The target is a plastocyanin-like domain-containing protein from Thermomonosporaceae, and the binder is a small helical protein of 88 residues. Every structure here, and every verdict on binding, is computed from a model rather than measured at the bench.

Target sequence: MAAIACPMRRPRRWLAAASPAVLWLCLAGCAGGSAPAPGATPPAGRAAPSPASPEALGPDGRAGCAPPSPIGSAAPPQSAGPGGPEVRGTGHGVGLWGLIMVPFRSPLIRSGDRVKIVWRMTGTGELRLSAVDPDGRTRRLDWGPEAHGGSSYRRPGDEWGAGYRFDRPGCWDLHAARGIATADVWIEVGRR

Starting binder sequence: MRRLSEEDREEIRAEVDSLLAYFEQFSRERGARDPKDRLYRAQERILRSGNERAIARFDRYLNDFMASPGDLDRRRLARAVDKLEQIP

Here is the predicted structure of the unmutated complex.
Amino acid sequence: MAAIACPMRRPRRWLAAASPAVLWLCLAGCAGGSAPAPGATPPAGRAAPSPASPEALGPDGRAGCAPPSPIGSAAPPQSAGPGGPEVRGTGHGVGLWGLIMVPFRSPLIRSGDRVKIVWRMTGTGELRLSAVDPDGRTRRLDWGPEAHGGSSYRRPGDEWGAGYRFDRPGCWDLHAARGIATADVWIEVGRR
Amino acid sequence: MRRLSEEDREEIRAEVDSLLAYFEQFSRERGARDPKDRLYRAQERILRSGNERAIARFDRYLNDFMASPGDLDRRRLARAVDKLEQIP
């Protein structure tokens, strides 16, 4: 029995948001006729369709959840169930990965949840973390960052744990910095 | 609120699975002494007990452990399993 994490929307949901755009859209073949090949000036009716990279934030910092940062599994492939959810961050010349210490479920995080994230970030120096809630307010962590001595979490960089209290539904920006290097994760928090 | 639905029980199973998947990356040992096997046995015992209060305590303890500070290491898992096994 595939012990489906809680709800049936395992990581499938994330993949569906990312993968089907190409397979389904080419159904008609002639949708654009033959002209669109070379990035011809797109008609205005085509606006905003491509998912900008999550880092393409507007002034409010909320656009990063269209879509949110990708979440996959950290488990070895031989595991009968999925591993825990792992979010991948977006940064400039650094790697950021977070193990989210909750089961796979939908929504993954709900308003009111206290959640530990185990971060791996490349680079050097102490980790600084902050969060911006859906209303644009900078929020303090519940605890941490706490440096870890190491583990079998197999991402590059150094490891820390941190606790977050996600007390508002909507898009949260989890910001990480080491020296001048920065990276962000955008997580959609669901309603209760 | 004290009542646990089948969905709640499935969530507890999923939480245990997720925790153990993290620890599988730490441990290659298999067997009765492995905290993984002990945790699965504790889960099955408590869910079969039908004791709604005990199940709720198990769930709360597990969620608290998942959210607590500290490294992802075998010693912390073993201590958590010790506590979970003590729930009546």

## M66E/S68K

Does M66E/S68K strengthen or weaken the predicted complex with the target? It weakens it, by a wide margin. In the starting design, binder Met66 on helix 3 packs against target Met101, and the backbone of binder Ser68, in the loop just after, hydrogen-bonds to target Lys116. With both swaps the model settles on no trustworthy placement. Perhaps charge is the trouble: Glu66 faces a nonpolar neighbor, and Lys68 meets another lysine. The start remains the current lead.

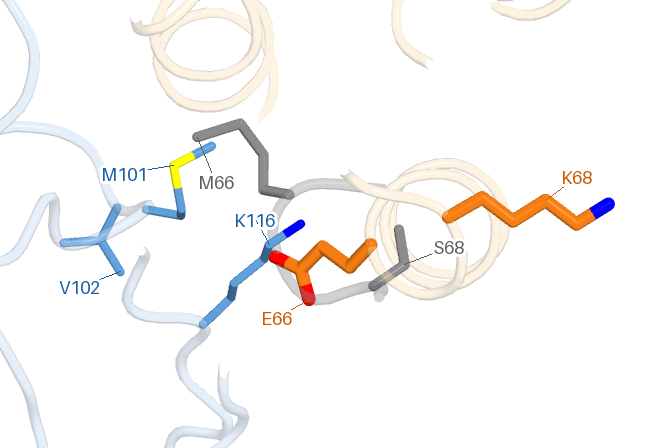
Binder swaps M66E and S68K (old side chains gray, new ones orange) near target Met101, Val102 and Lys116 (blue), laid onto the earlier pose. These views use one predicted model apiece and draw its polar contacts as dashes; some don't hold up in repeat predictions, and the text doesn't count them.

## A14K/Y22V

Describe the predicted binding consequence of A14K/Y22V. Decline, and a large one. Binder Ala14 only grazes target Pro103, but Tyr22, also on helix 1, packs on target Gly84, Leu99 and Met101, and its side chain hydrogen-bonds to the backbone of Ile100. The candidate has no reliable pose. Valine is smaller and may cover that patch less well, though Lys14 could equally be at fault. The lead is unchanged.

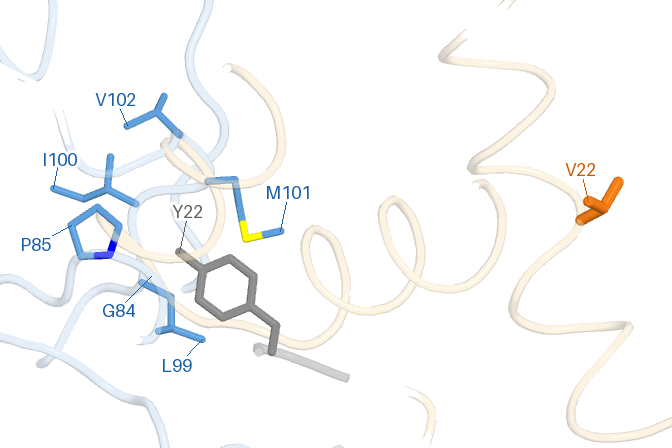
Binder swap Y22V beside target Gly84, Leu99, Ile100 and Met101, laid onto the earlier pose.

## E15L/Y22W

True or false: the E15L/Y22W candidate is predicted to bind less tightly than the current lead does. True, and far less tightly. Binder Glu15 lies along target Pro103, one stretch of helix 1 away from Tyr22. Again no dependable pose emerges. Tryptophan is bulkier than tyrosine and may crowd the site, but the pair was tried together, so neither swap can be singled out. The start still leads.

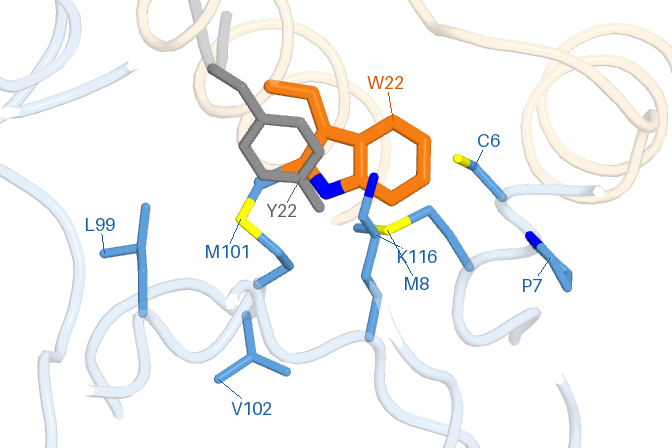
Binder swap Y22W near target Leu99, Met101, Val102 and Lys116.

## Q25M/F26M

Does Q25M/F26M make the modelled complex stronger or weaker? Much weaker. Binder Gln25, on helix 1, packs on target Pro76, and its side chain hydrogen-bonds to the backbone of Ala74. Phe26 packs on target Ser151. Both residues also reach Ser152 through their own backbones. With two methionines, the model cannot place the binder with confidence, and the contacts do not tell us why. Neither swap is kept.

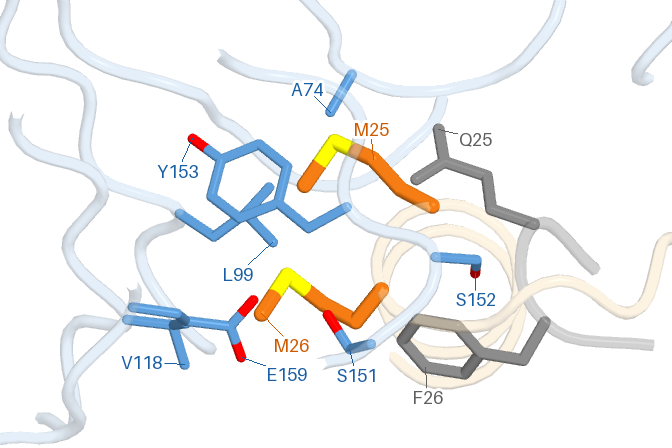
Binder swaps Q25M and F26M around target Ala74, Leu99, Ser151, Ser152 and Tyr153, laid onto the earlier pose.

## Q25M/R28K/S68E

What does Q25M/R28K/S68E do to predicted binding? Improvement, and a plain one. Binder Met25 now packs on target Ala75, Pro76, Leu99, Ser152 and Tyr153, and keeps its backbone bond to Ser152. Lys28, in the loop after helix 1, lightly meets target Gly149 and Gly150. Glu68 gives up its backbone bond to target Lys116 but stays close to it. Methionine's nonpolar side chain plausibly suits the patch around Leu99, though the three swaps share the credit. All three enter the current lead.

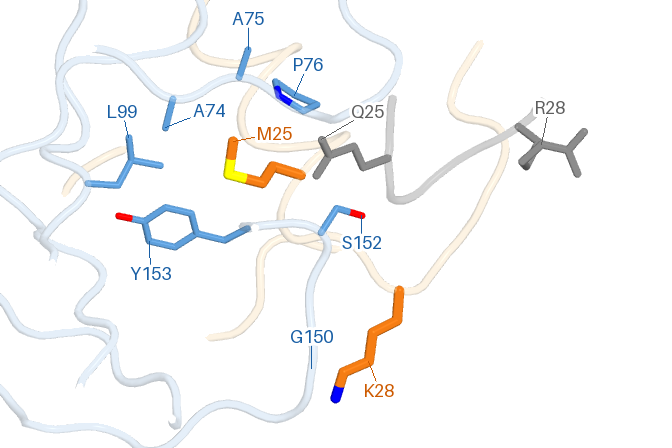
Binder swaps Q25M and R28K near target Ala75, Pro76, Leu99, Gly150 and Tyr153, with the old binder laid onto the new pose.

## M25Q/N63L/E68P

True or false: M25Q/N63L/E68P is expected to bind the target less tightly than the current lead. True, far less tightly. The first swap restores the original glutamine in place of a methionine with broad packing. Binder Asn63, on helix 3, merely brushes target Arg105, and Glu68 sits lightly by Lys116 and Trp143. The model offers no convincing pose. Returning a polar side chain to position 25 may hurt, but the other two swaps cloud the verdict. The lead holds.

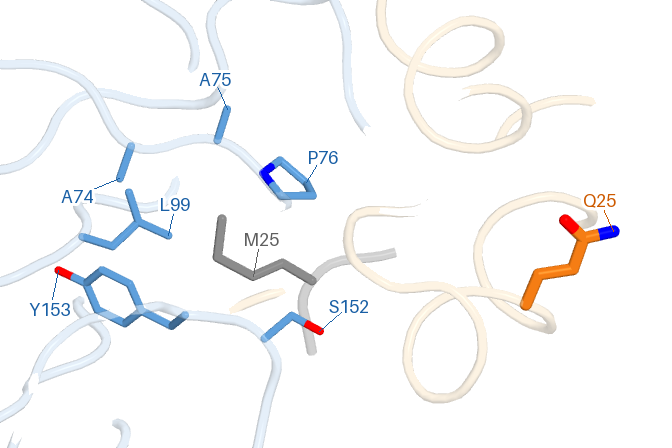
Binder swap M25Q beside target Ala75, Pro76, Leu99, Ser152 and Tyr153, laid onto the earlier pose.

## E24K/M25R

Does E24K/M25R strengthen or weaken the predicted complex? It weakens it badly. The binder shifts on the target. Arg25's side chain hydrogen-bonds to the backbone of target Ser151 and packs on Ser152, but Met25's contacts with Ala75, Pro76, Leu99 and Tyr153 are gone. Lys24 makes only light contact with target Ser79 and Ser152. Binder Tyr22 also loses Gly84 and its bond to Ile100. A charged side chain is probably a poor replacement on a largely nonpolar patch. Neither swap is adopted.

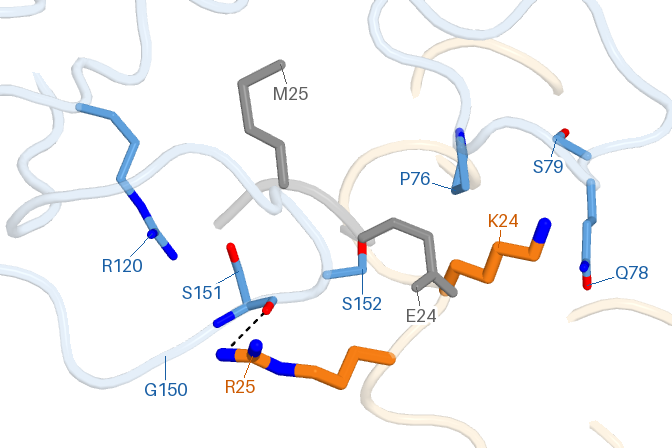
Binder swaps E24K and M25R near target Pro76, Ser79, Ser151 and Ser152, with the old binder laid onto the new pose.

## A14V/E24G/R30F

Give the predicted consequence of A14V/E24G/R30F. Decline, again large. Yet the swapped positions change little: Val14 grazes target Pro103 and Phe104, Gly24 still touches Pro76 and Ser152, and Phe30 loses only Arg30's faint contact with Gln78. Elsewhere the pose shifts, and binder Ala67 loses its packing on target Arg114 and its backbone bond to Trp143. These contacts do not clearly explain so large a drop. The lead stays put.

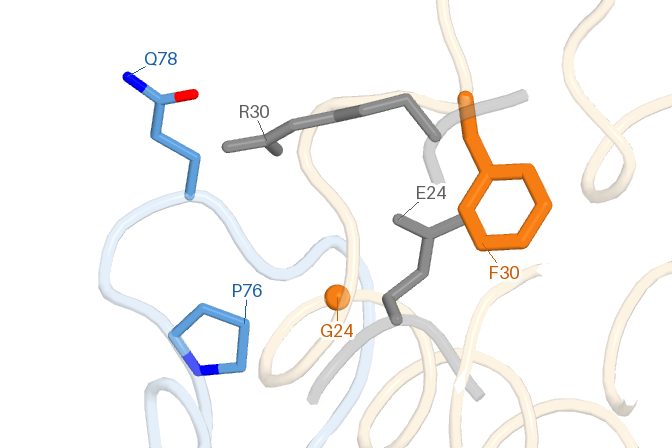
Binder swaps E24G and R30F near target Pro76 and Gln78.

## R30S/M66Q/A67I

True or false: R30S/M66Q/A67I is modelled as a weaker binder than the current lead. True, by a wide margin. Binder Met66 packs on target Met101. Its neighbor Ala67 packs on Arg114 and Val115, and its backbone bonds to Trp143. The candidate has no trustworthy pose. Polar Gln66 may be a poor partner for Met101, but Ile67 and Ser30 changed too. None of the three is retained.

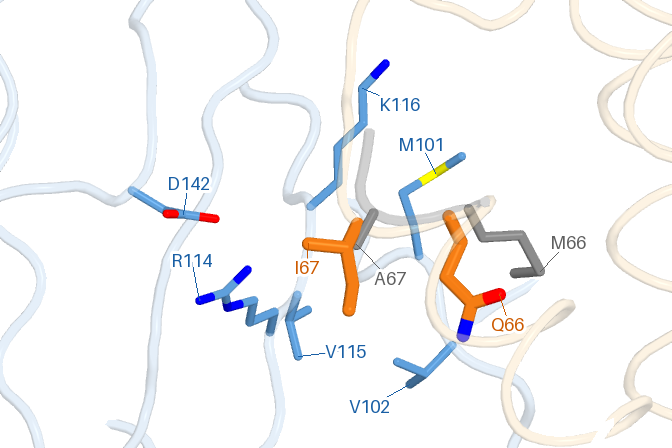
Binder swaps M66Q and A67I near target Met101, Arg114, Val115 and Lys116, laid onto the earlier pose.

## E15Y/M25S/A67W

Is the predicted complex stronger or weaker with E15Y/M25S/A67W? Much weaker, even though two of the new side chains make more contacts. Binder Tyr15 reaches target Met101, Val102 and Pro103, and Trp67 spreads over Arg114, Val115, Asp142, Trp143, Gly163 and Tyr164. But Ser25 only skims Ser151 and Ser152, and the whole pose differs. Serine is perhaps too small and polar to replace Met25, though no single swap is isolated. The lead survives.

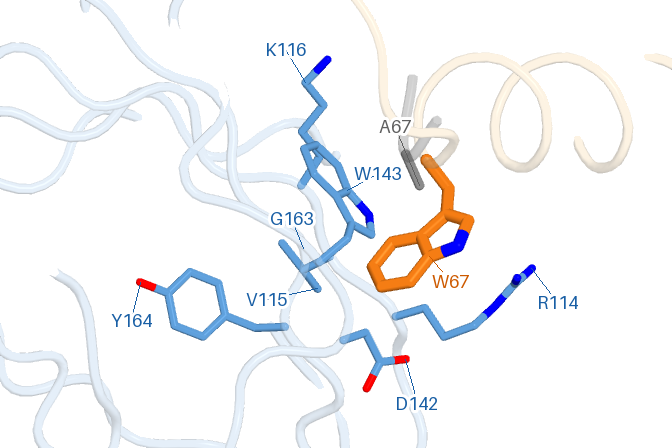
Binder swap A67W near target Arg114, Val115, Trp143, Gly163 and Tyr164, with the old binder laid onto the new pose.

## Y22A/R30P/A67L

A verdict on the predicted effect of Y22A/R30P/A67L? Decline, a steep one. Binder Tyr22 packs on target Gly84, Leu99 and Met101, and its side chain bonds to the backbones of Ile100 and Val102. Ala67 sits against Arg114 and Val115. With all three swaps, no confident placement remains. Alanine is much smaller than tyrosine and likely leaves the patch thinly covered, but Leu67 and Pro30 may matter as well. The lead does not move.

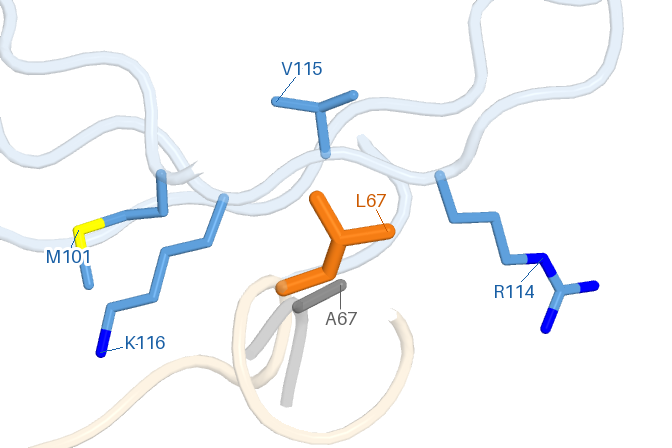
Binder swap A67L near target Met101, Arg114, Val115 and Lys116, laid onto the earlier pose.

## E24R/M66Y

True or false: the E24R/M66Y candidate is predicted to bind less tightly than the current lead. True, far less tightly. Binder Glu24 touches target Pro76 and Ser152 only lightly, while Met66 packs on Met101. No reliable pose is found. Tyrosine's larger ring may not fit where methionine did, though this test alone cannot clear Arg24. Both swaps are dropped.

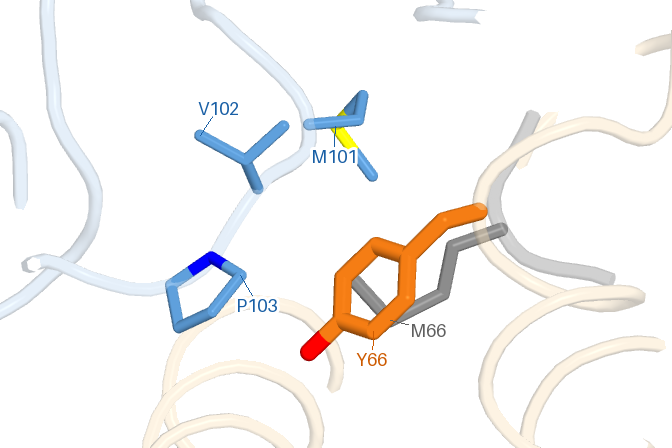
Binder swap M66Y near target Met101, Val102 and Pro103.

## Y22I/N63M

Does Y22I/N63M strengthen or weaken the predicted complex? It strengthens it, plainly. Binder Ile22 gives up tyrosine's side-chain bonds to the backbones of Ile100 and Val102, yet still packs on target Gly84, Leu99 and Met101. Met63 now packs on Pro103, where Asn63 had only brushed Arg105. Nearby, binder Ser18 gains a side-chain bond to the backbone of Gly83, while Ala67 loses its contacts with Arg114 and Trp143. Added nonpolar packing may outweigh the lost bonds. Both swaps join the current lead.

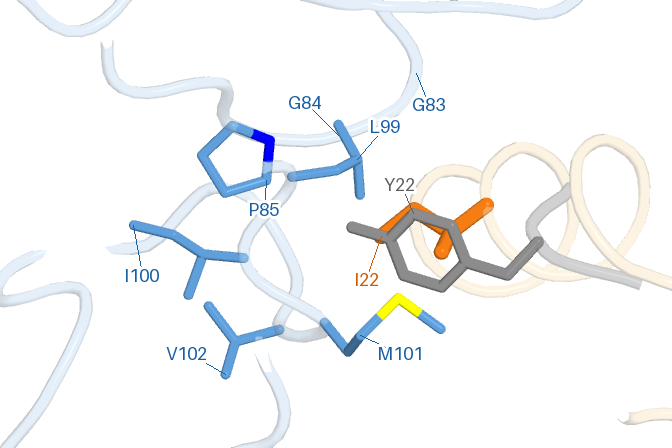
Binder swap Y22I beside target Gly84, Leu99, Ile100, Met101 and Val102.

## F26M/R33P

What verdict describes the predicted result of F26M/R33P? Improvement, a plain one. Binder Met26 keeps the packing on target Leu99, Met101, Val118 and Ser151 but gives up Tyr153 and Glu159. Position 33, in a loop, has no steady target contact before or after. Fewer contacts and a better prediction: the contacts leave that unexplained. Both swaps are carried forward.

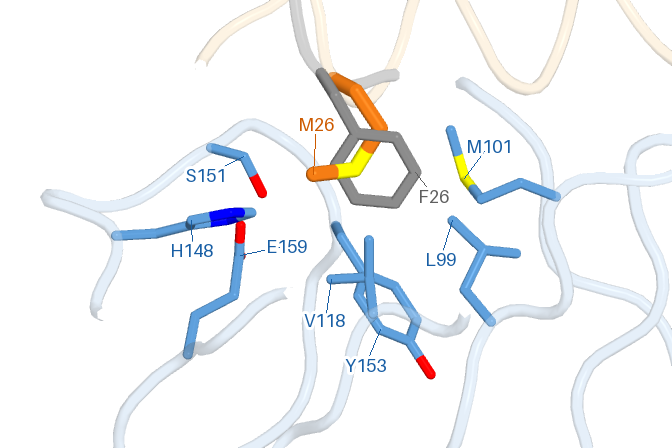
Binder swap F26M among target Leu99, Met101, Val118, Ser151, Tyr153 and Glu159.

## E15Y/M26F

True or false: E15Y/M26F is predicted to bind less tightly than the current lead does. True, far less tightly. Phe26 regains target Tyr153 and Glu159, and Tyr15 packs on Trp14, Pro103, Phe104 and Arg105. Meanwhile binder Ser18 loses its bond to the backbone of Phe104, and Leu19 its packing on Val102. The bulk of Tyr15 may disturb these neighbors, but Phe26 changed at the same time. The lead keeps Glu15 and Met26.

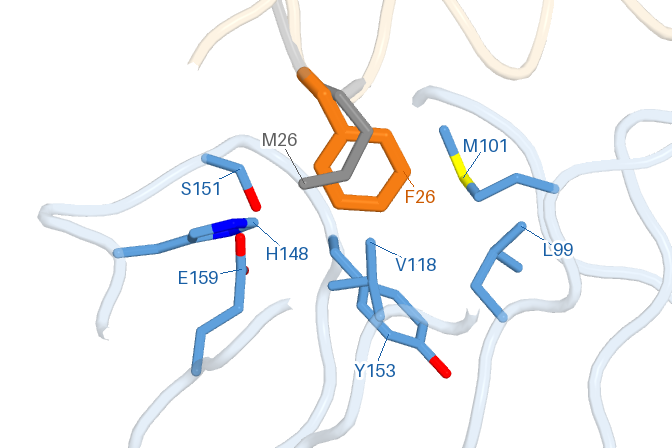
Binder swap M26F among target Leu99, Met101, Val118, Ser151, Tyr153 and Glu159.

## S5T/E24R/P88L

Does S5T/E24R/P88L strengthen or weaken the predicted complex? It does neither; the two come out about equal. Binder positions 5 and 88 have no steady target contact with either residue. Arg24 still touches Pro76 lightly and adds faint contact with Ser79 and Ser152. Swaps at the margin probably have little to act on. The lead is not replaced.

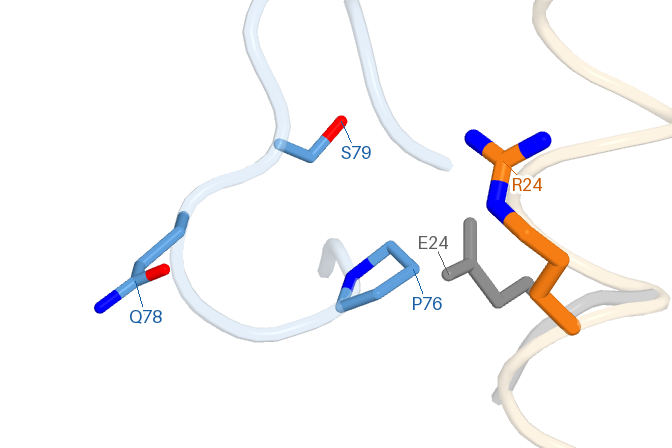
Binder swap E24R near target Pro76, Gln78 and Ser79.

## What this target wants from a binder

The best design overall is therefore the lead that came out of F26M/R33P. It carries Q25M, R28K, S68E, Y22I, N63M, F26M and R33P, and is predicted to be far better than the start.

Final binder sequence: MRRLSEEDREEIRAEVDSLLAIFEMMSKERGAPDPKDRLYRAQERILRSGNERAIARFDRYLMDFMAEPGDLDRRRLARAVDKLEQIP

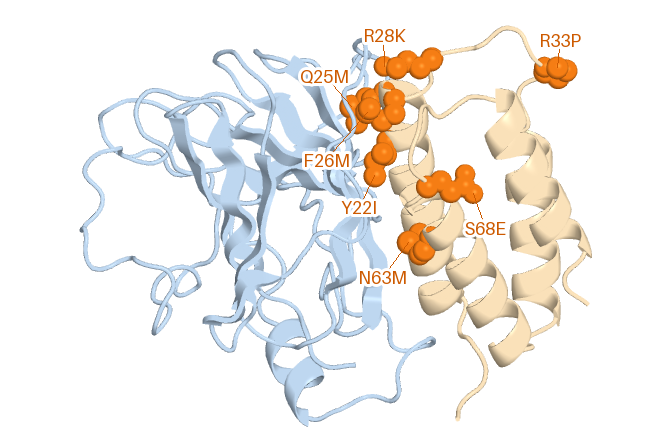
The whole final complex, target pale blue and binder pale orange, with side chains that differ from the start as orange spheres.

The predictions favor a nonpolar face on helix 1. Ile22, Met25 and Met26 cover target Leu99 and its neighbors, with Met63 and Met66 on helix 3 adding contacts at Pro103 and Met101. At position 25, glutamine, arginine and serine all came with losses once methionine was in place. At 66, so did glutamate, glutamine and tyrosine. Nonpolar character alone is not enough, since valine, tryptophan and alanine at 22 also sat in failing candidates. Context matters too: methionine at 26 failed early and was accepted later, in a changed background.

Near target Lys116, glutamate at 68 is the favored choice, while lysine and proline there appeared only in failures. Glu15 and Ala67 are best left alone, as every candidate that enlarged Ala67 or replaced Glu15 with leucine or tyrosine fell far behind. Position 24 looks more forgiving, at least toward arginine in the final background. Nearly all these swaps were tested in company, so each lesson is a lean in the predictions, not a proof.